Mutations in a minibinder designed against a MazG-like domain

The starting design was a 93-residue minibinder that laid its third and fourth helices against the target, an NTP pyrophosphohydrolase MazG-like domain-containing protein. All structures and binding outcomes described here came from computational prediction, and none was measured.

Target sequence: MIRHLIDDVIVWFHERNIAKGNGDGQVKKLLEEVYEFQEAHQNHNDFEAKDGIGDIMVVLIGYCLQRGWTIEECLQQAYDEIKTREGHVNDEGIFVKECKDGQCKI

Starting binder sequence: GLPGLLALARSTARGARDPELRRRVQRIARIIAELDGARDPDAVFDRVAYHISKALNYAKENGLDRDFDALDQLQIQAIRLRREVSDAIEAAQ

This is the structural model for those sequences.
């Protein structure tokens, strides 16, 4: 399911000849999409926030394509980094490292 | 189909005058050939996508525009075959 959507985005970039880019335009676009997403979140606009998440994903897939990467290899690299981190989720929903100074907290 | 995709990959390799690009595309063709009877086609398709992406970047960095366009088409066709295989597996369930 998600694989089909990623593949459709890759084809979209190829069909419009923007796969040849060097990444600069996608980085600029990414910053724009993140600001739009932040605004949607702050305004409690669920429709626009979902659209923002999707738009960011499209930009990331396109950037990876332009750099000769796959989005999954980038995600795998990030997951390999985090998969061995020990800890818990605090009251703000943020992952924090395990216990310090005998207190059972990250 | 798989014979068509494999033929396209081999043709792309034969057309590549840059020796490094030709080696990269020959590897892609060998990986595509693994789809025949593959127990885990998704894993093979992931490897195909990985190596095509690297070959696309190599062609771009070295100004091999005709080869880039051929690899562009190879990736599109690999994606289409992946969809066909995925649909066939789902239909058999």
């Amino acid at each position: 399911m998600i694989r089909h959507l990623i593949d459709d985005v890759i084809v979209w970039f190829h069909e419009r000849n923007i796969a040849k880019g060097n990444g600069d335009g996608q980085v600029k676009k990414l910053l724009e999409e993140v600001y739009e997403f932040q605004e949607a979140h702050q305004n409690h606009n669920d429709f626009e926030a979902k659209d923002g998440i999707g738009d960011i994903m499209v930009v990331l897939i396109g950037y990876c394509l332009q750099r000769g990467w796959t989005i999954e290899e980038c995600l795998q690299q990030a997951y390999d980094e985090i998969k061995t981190r020990e800890g818990h989720v605090n009251d703000e929903g943020i992952f924090v490292k395990e216990c310090k100074d005998g207190q059972c907290k990250i | 189909g798989l014979p068509g995709l494999l033929a396209l990959a081999r043709s792309t390799a034969r057309g590549a005058r840059d020796p490094e690009l030709r080696r990269r595309v020959q590897r892609i063709a060998r990986i595509i050939a693994e789809l025949d009877g593959a127990r885990d086609p998704d894993a093979v398709f992931d490897r195909v996508a990985y190596h095509i992406s690297k070959a696309l970047n190599y062609a771009k960095e070295n100004g091999l525009d005709r080869d880039f366009d051929a690899l562009d088409q190879l990736q599109i066709q690999a994606i289409r075959l992946r969809r066909e295989v995925s649909d066939a597996i789902e239909a058999a369930q």

Binder helix 4 ran along the target's first helix, from Arg3 to Lys20, while helix 3 crossed the target loop around Gly68 and reached Glu73. Each variant was compared with the parent, the best design up to that point.

1. The first variant combined Lys54Arg with Asp72Ser. In helix 3, Lys54 had formed a salt bridge with target Glu73 and a hydrogen bond to the Gly68 backbone; in helix 4, Asp72 had rested on target His14 and hydrogen-bonded to it. The variant was predicted to bind far better and became the parent. Both replacements preserved these interactions, while binder Ser53 gained contact with target Trp69, and binder Ile76 with target Val11. A small neutral side chain may have let the helix settle more closely, but the two mutations' contributions could not be separated.

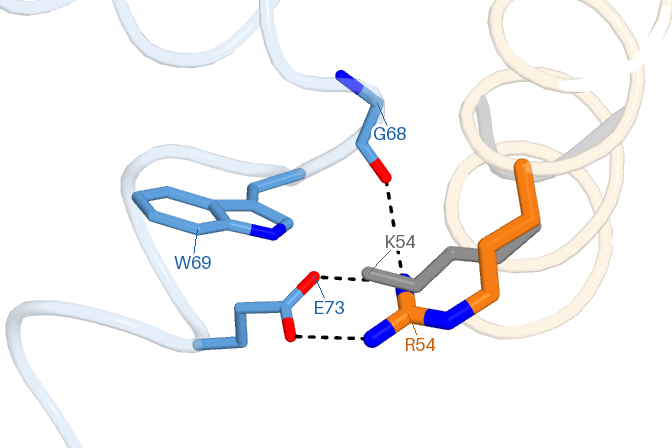
Lys54Arg near target Gly68, Trp69 and Glu73, with the old side chain in gray, the new one in orange and target residues in blue. Here and below, any dashes link polar atoms that lie close in one sampled model; the text goes by what most predictions agree on, which may be fewer bonds.

2. Tyr50Leu and Arg82Glu replaced a ring lying against target Glu73 and a positive side chain touching the similarly charged target Arg3. The calculation disfavored the pair. Glu82 formed a salt bridge with Arg3 but lay near target Asp7, exchanging one possible repulsion for another. Leu50 met target Thr70 instead of Glu73, and binder Arg83 lost its hydrogen bond to the side chain of target His4. Either mutation could have been responsible.

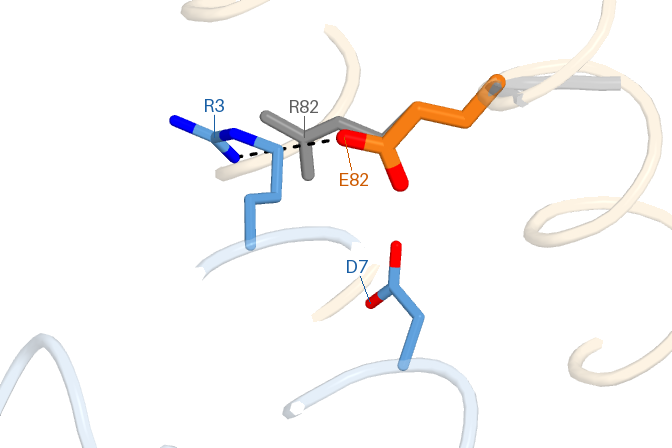
Arg82Glu beside target Arg3 and Asp7.

3. Lys60Leu was paired with Arg82Met. Lys60 had touched target Lys20 and hydrogen-bonded to the backbones of Gly21 and Gln66, while Arg82 had lain against Arg3. Predicted binding was much worse. Leu60 contacted Lys20 and Gly21, and Met82 stayed on Arg3. Leucine's inability to donate side-chain hydrogen bonds may have mattered, although the loss could not be assigned to position 60 alone.

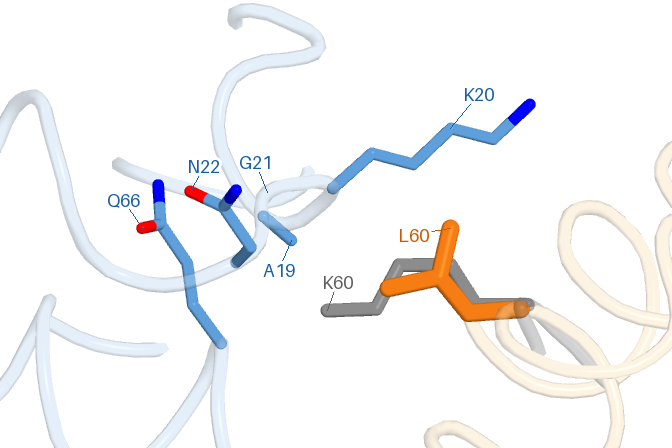
Lys60Leu with target Ala19 to Asn22 and Gln66.

4. Ile79Gln altered a helix 4 residue seated on target Asp7, Ile10 and Val11. This variant was strongly disfavored by the calculation. Gln79 hydrogen-bonded to the Asp7 backbone but no longer touched Val11, and binder Arg54, Leu56 and Arg83 each lost an interaction. A polar amide was probably a poor substitute for a branched hydrocarbon on this largely nonpolar patch.

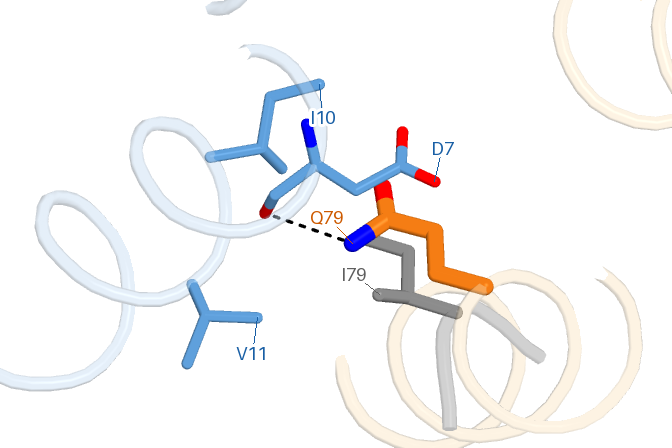
Ile79Gln against target Asp7, Ile10 and Val11.

5. Asp69Tyr replaced the binder's salt-bridge partner for target Lys20. Predicted binding was essentially unchanged, and the parent was kept. Tyr69 found no lasting contact, but binder Asp65 paired with Lys20, which may have compensated.

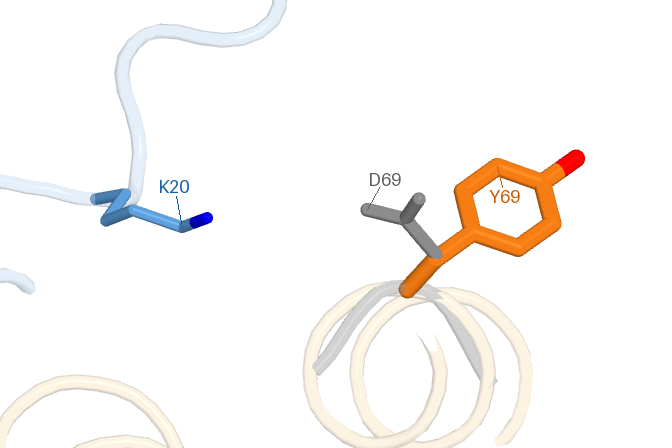
Asp69Tyr near target Lys20.

6. Lys60Thr and Phe68Trp changed two binder residues touching target Lys20. Lys60 had also bonded to the Gly21 and Gln66 backbones, and Phe68 had covered Ala19. The calculation showed no clear preference, so the parent stayed. Thr60 lacked those hydrogen bonds, but binder Asn57 formed one to the Gln66 backbone, and Trp68 extended to His14, which binder Leu56 and Ser72 no longer packed against. Gains and losses may have balanced.

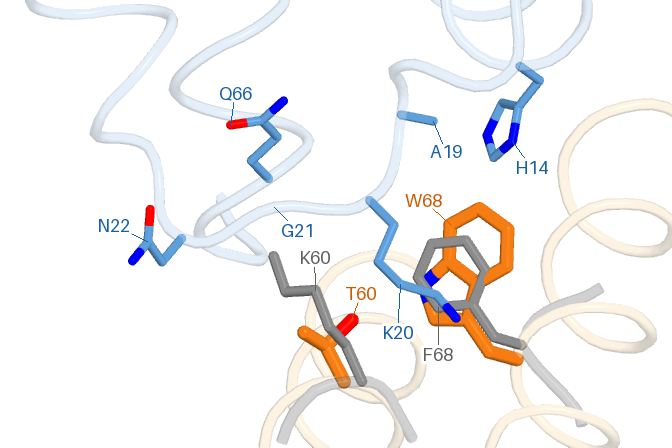
Lys60Thr and Phe68Trp with target His14, Ala19 to Asn22 and Gln66.

7. Phe68Ile exchanged the ring resting on target Ala19 and Lys20 for a branched aliphatic group. The variant was predicted to bind far worse. Its placement was too uncertain for contacts to be read. Since tryptophan had been tolerated, albeit alongside another mutation, the site seemed to need a broad aromatic surface as well as hydrophobicity.

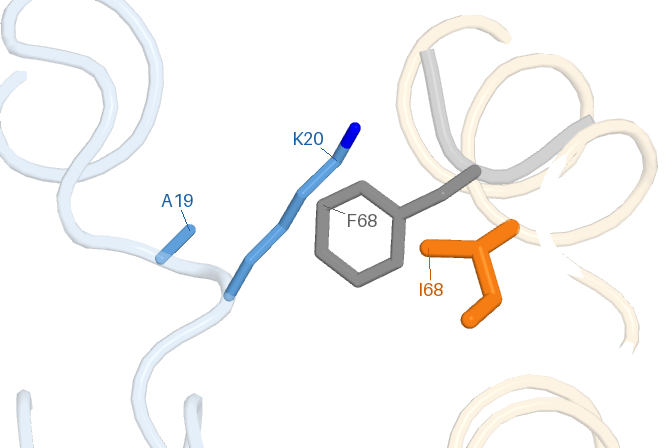
Phe68Ile beside target Ala19 and Lys20.

8. Ala49His and Arg54Asn both lay in helix 3, where Ala49 had grazed target Thr70 and Arg54 had engaged Glu73 and the Gly68 backbone. The calculation weighed heavily against them. His49 leaned on Thr70, but the short, neutral Asn54 only brushed Gly68. Losing the salt bridge and hydrogen bond was a plausible cause, though the histidine could also have contributed.

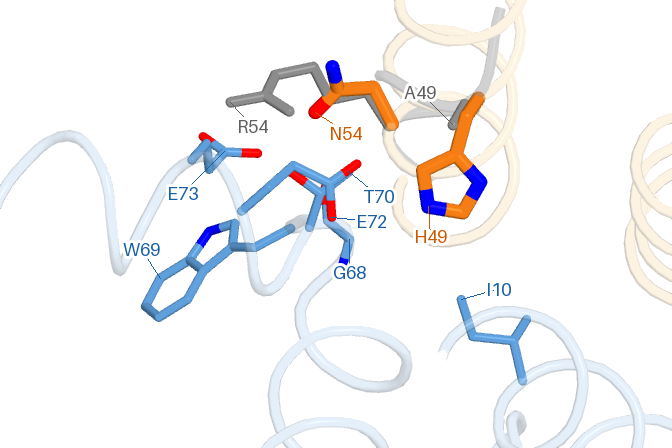
Arg54Asn and Ala49His with target Ile10, Gly68 to Thr70, Glu72 and Glu73.

9. Leu56Ala shortened a helix 3 side chain that had lain against target His14. The result was predicted to bind worse. Ala56 made no persistent contact, suggesting that leucine's bulk had helped to cover the histidine ring.

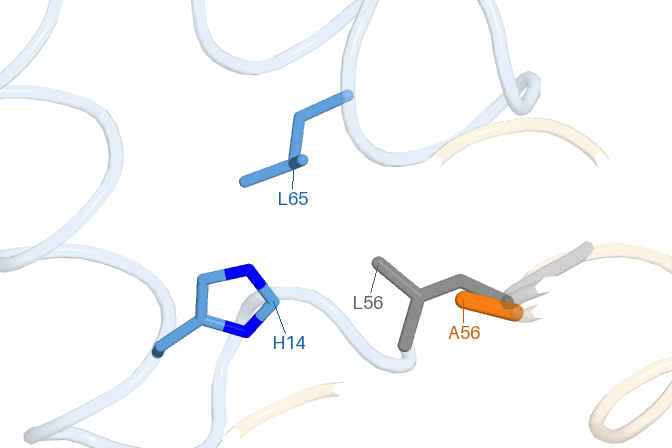
Leu56Ala near target His14 and Leu65.

10. Ser53Val changed a small polar residue facing target Gly68 and Trp69. It was favored by the calculation and carried forward in the new parent. Val53 touched the same residues, although binder Arg54 lost its hydrogen bond to the Gly68 backbone. A compact nonpolar group probably filled the space against the loop better than serine had.

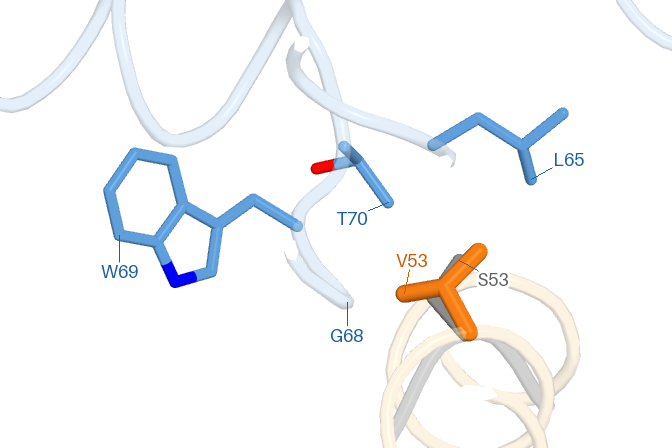
Ser53Val with target Leu65, Gly68, Trp69 and Thr70.

11. Ala49Thr enlarged a residue that had only skimmed target Thr70. Predicted binding hardly moved, and the mutation was not retained. Thr49 remained just as marginal, consistent with a position at the rim of the interface, while binder Tyr50 lost contact with target Glu73.

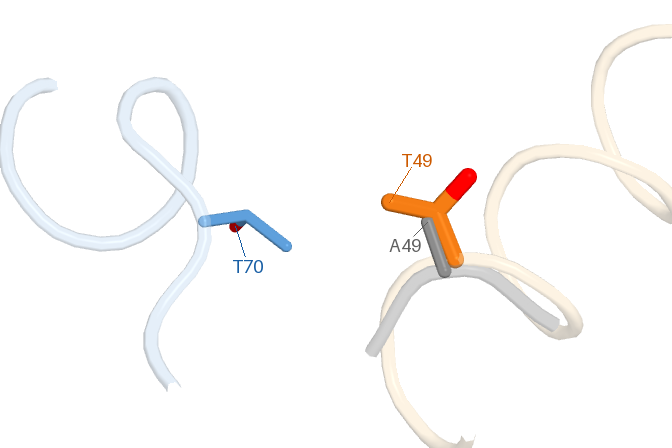
Ala49Thr beside target Thr70.

12. Asp69Arg reversed the charge paired with target Lys20, and Ile76Val trimmed a side chain lying on target Val11 and His14. The variant was predicted to bind about as well as the parent, which was kept. Val76 preserved its contacts, whereas Arg69 held none. Binder Asp65 again took over the salt bridge, supporting the view that Asp69 was dispensable.

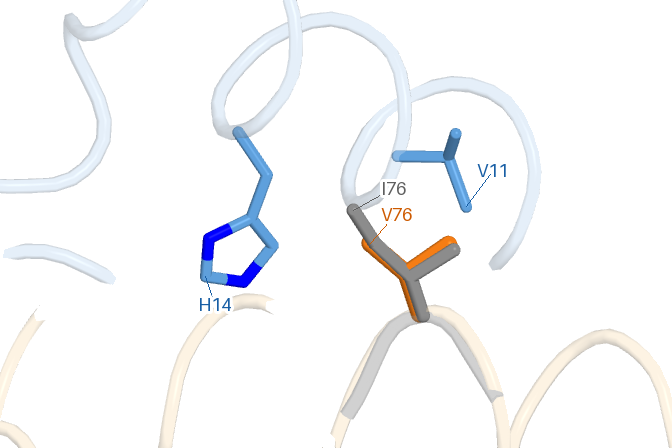
Ile76Val against target Val11 and His14.

13. Val53Tyr and Leu56Lys replaced the nonpolar residues contacting target Gly68 and Trp69, and His14, respectively. Predicted binding fell sharply. No reliable binding arrangement emerged, so any explanation was tentative: tyrosine may have crowded the loop, or lysine may have brought charge into a sheltered site.

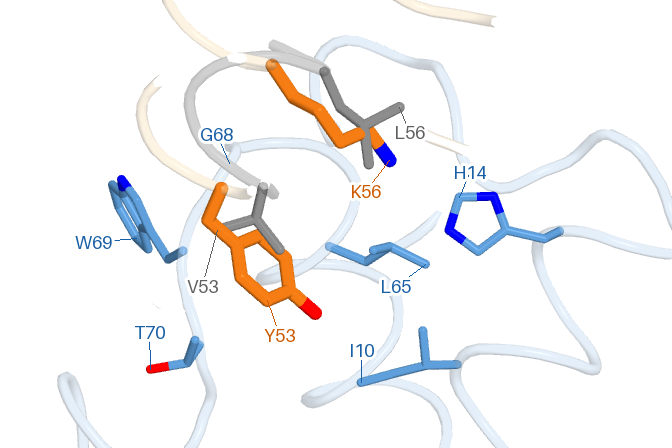
Val53Tyr and Leu56Lys with target Ile10, His14, Leu65 and Gly68 to Thr70.

14. Ile79Tyr put a ring where isoleucine had met target Asp7, Ile10 and Val11. The calculation disfavored it. Tyr79 kept those contacts, and binder Asp46, Arg80 and Arg82 gained salt bridges to target Arg3, Glu15 and Asp7, respectively, though binder Arg83 lost its hydrogen bond to the His4 backbone. These changes did not readily explain the result; the ring may simply have fitted less snugly.

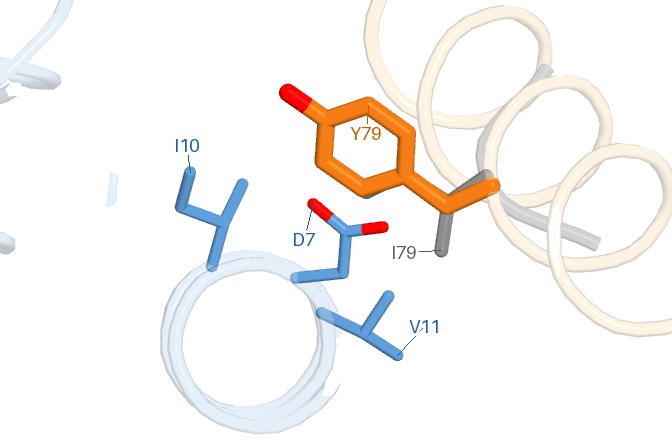
Ile79Tyr against target Asp7, Ile10 and Val11.

15. Asp46Asn neutralized a charge close to target Glu72, and Val53Leu lengthened the side chain on target Gly68 and Trp69. Together they were predicted to bind worse. Asn46 scarcely met Glu72, while Leu53 additionally reached target Leu65 and Thr70, and binder Arg54 regained its backbone hydrogen bond. The broader contact therefore did not account for the outcome; leucine may have been too large, but it was not tested alone.

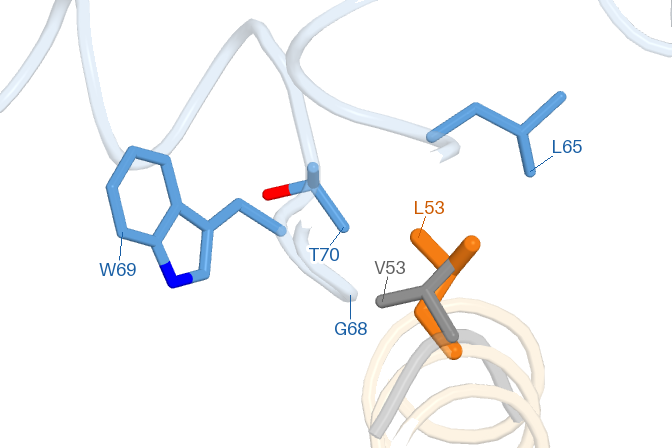
Val53Leu with target Leu65, Gly68, Trp69 and Thr70.

16. Arg54His and Asn57Met changed the salt-bridge partner of target Glu73 and a residue lying on target Arg67 and Gly68. The parent was favored over this variant. His54 hydrogen-bonded to Glu73 and the Gly68 backbone, and Met57 retained the asparagine's contacts. A mostly neutral histidine may have replaced arginine's charge poorly, although an effect of methionine could not be excluded.

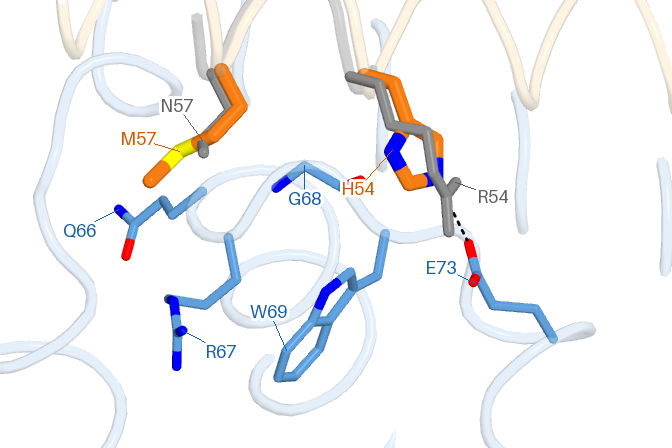
Asn57Met and Arg54His with target Gln66 to Trp69 and Glu73.

The best design overall was variant 10, carrying Ser53Val, Lys54Arg and Asp72Ser. It was predicted to bind far better than the starting design, with a confidently modelled interface.

Final binder sequence: GLPGLLALARSTARGARDPELRRRVQRIARIIAELDGARDPDAVFDRVAYHIVRALNYAKENGLDRDFDALSQLQIQAIRLRREVSDAIEAAQ

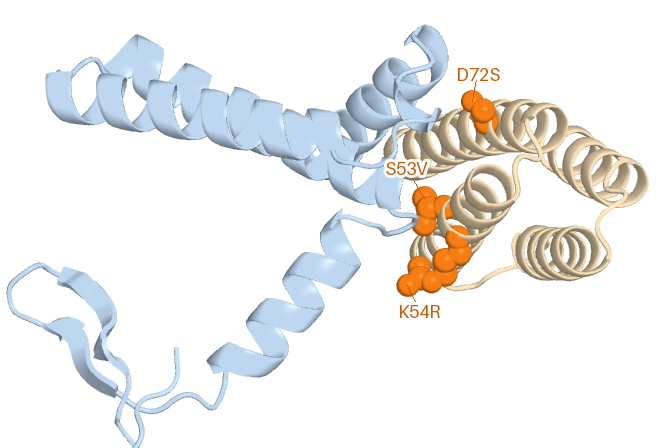
The final complex, with the target in pale blue, the binder in pale orange and side chains that differ from the start as orange spheres.

Overall, the predictions favored well-fitted nonpolar groups at four binder positions: isoleucine at 79 on target Ile10 and Val11, an aromatic ring at 68 on Ala19 and Lys20, leucine at 56 on His14, and valine at 53 against Gly68 and Trp69. Paired mutations gave less certain support to arginine at 54 opposite target Glu73 and serine at 72 beside His14. Lys60 bonded to the target backbone but could give way to threonine when Trp68 was present, and positions 49, 69 and 76 tolerated some change. The calculations argued against a polar or bulky residue at 79, isoleucine at 68 and truncation at 56, and, more tentatively, against outgrowing valine at 53 or losing the charge at 54. Additional salt bridges or hydrogen bonds did not by themselves ensure better predicted binding.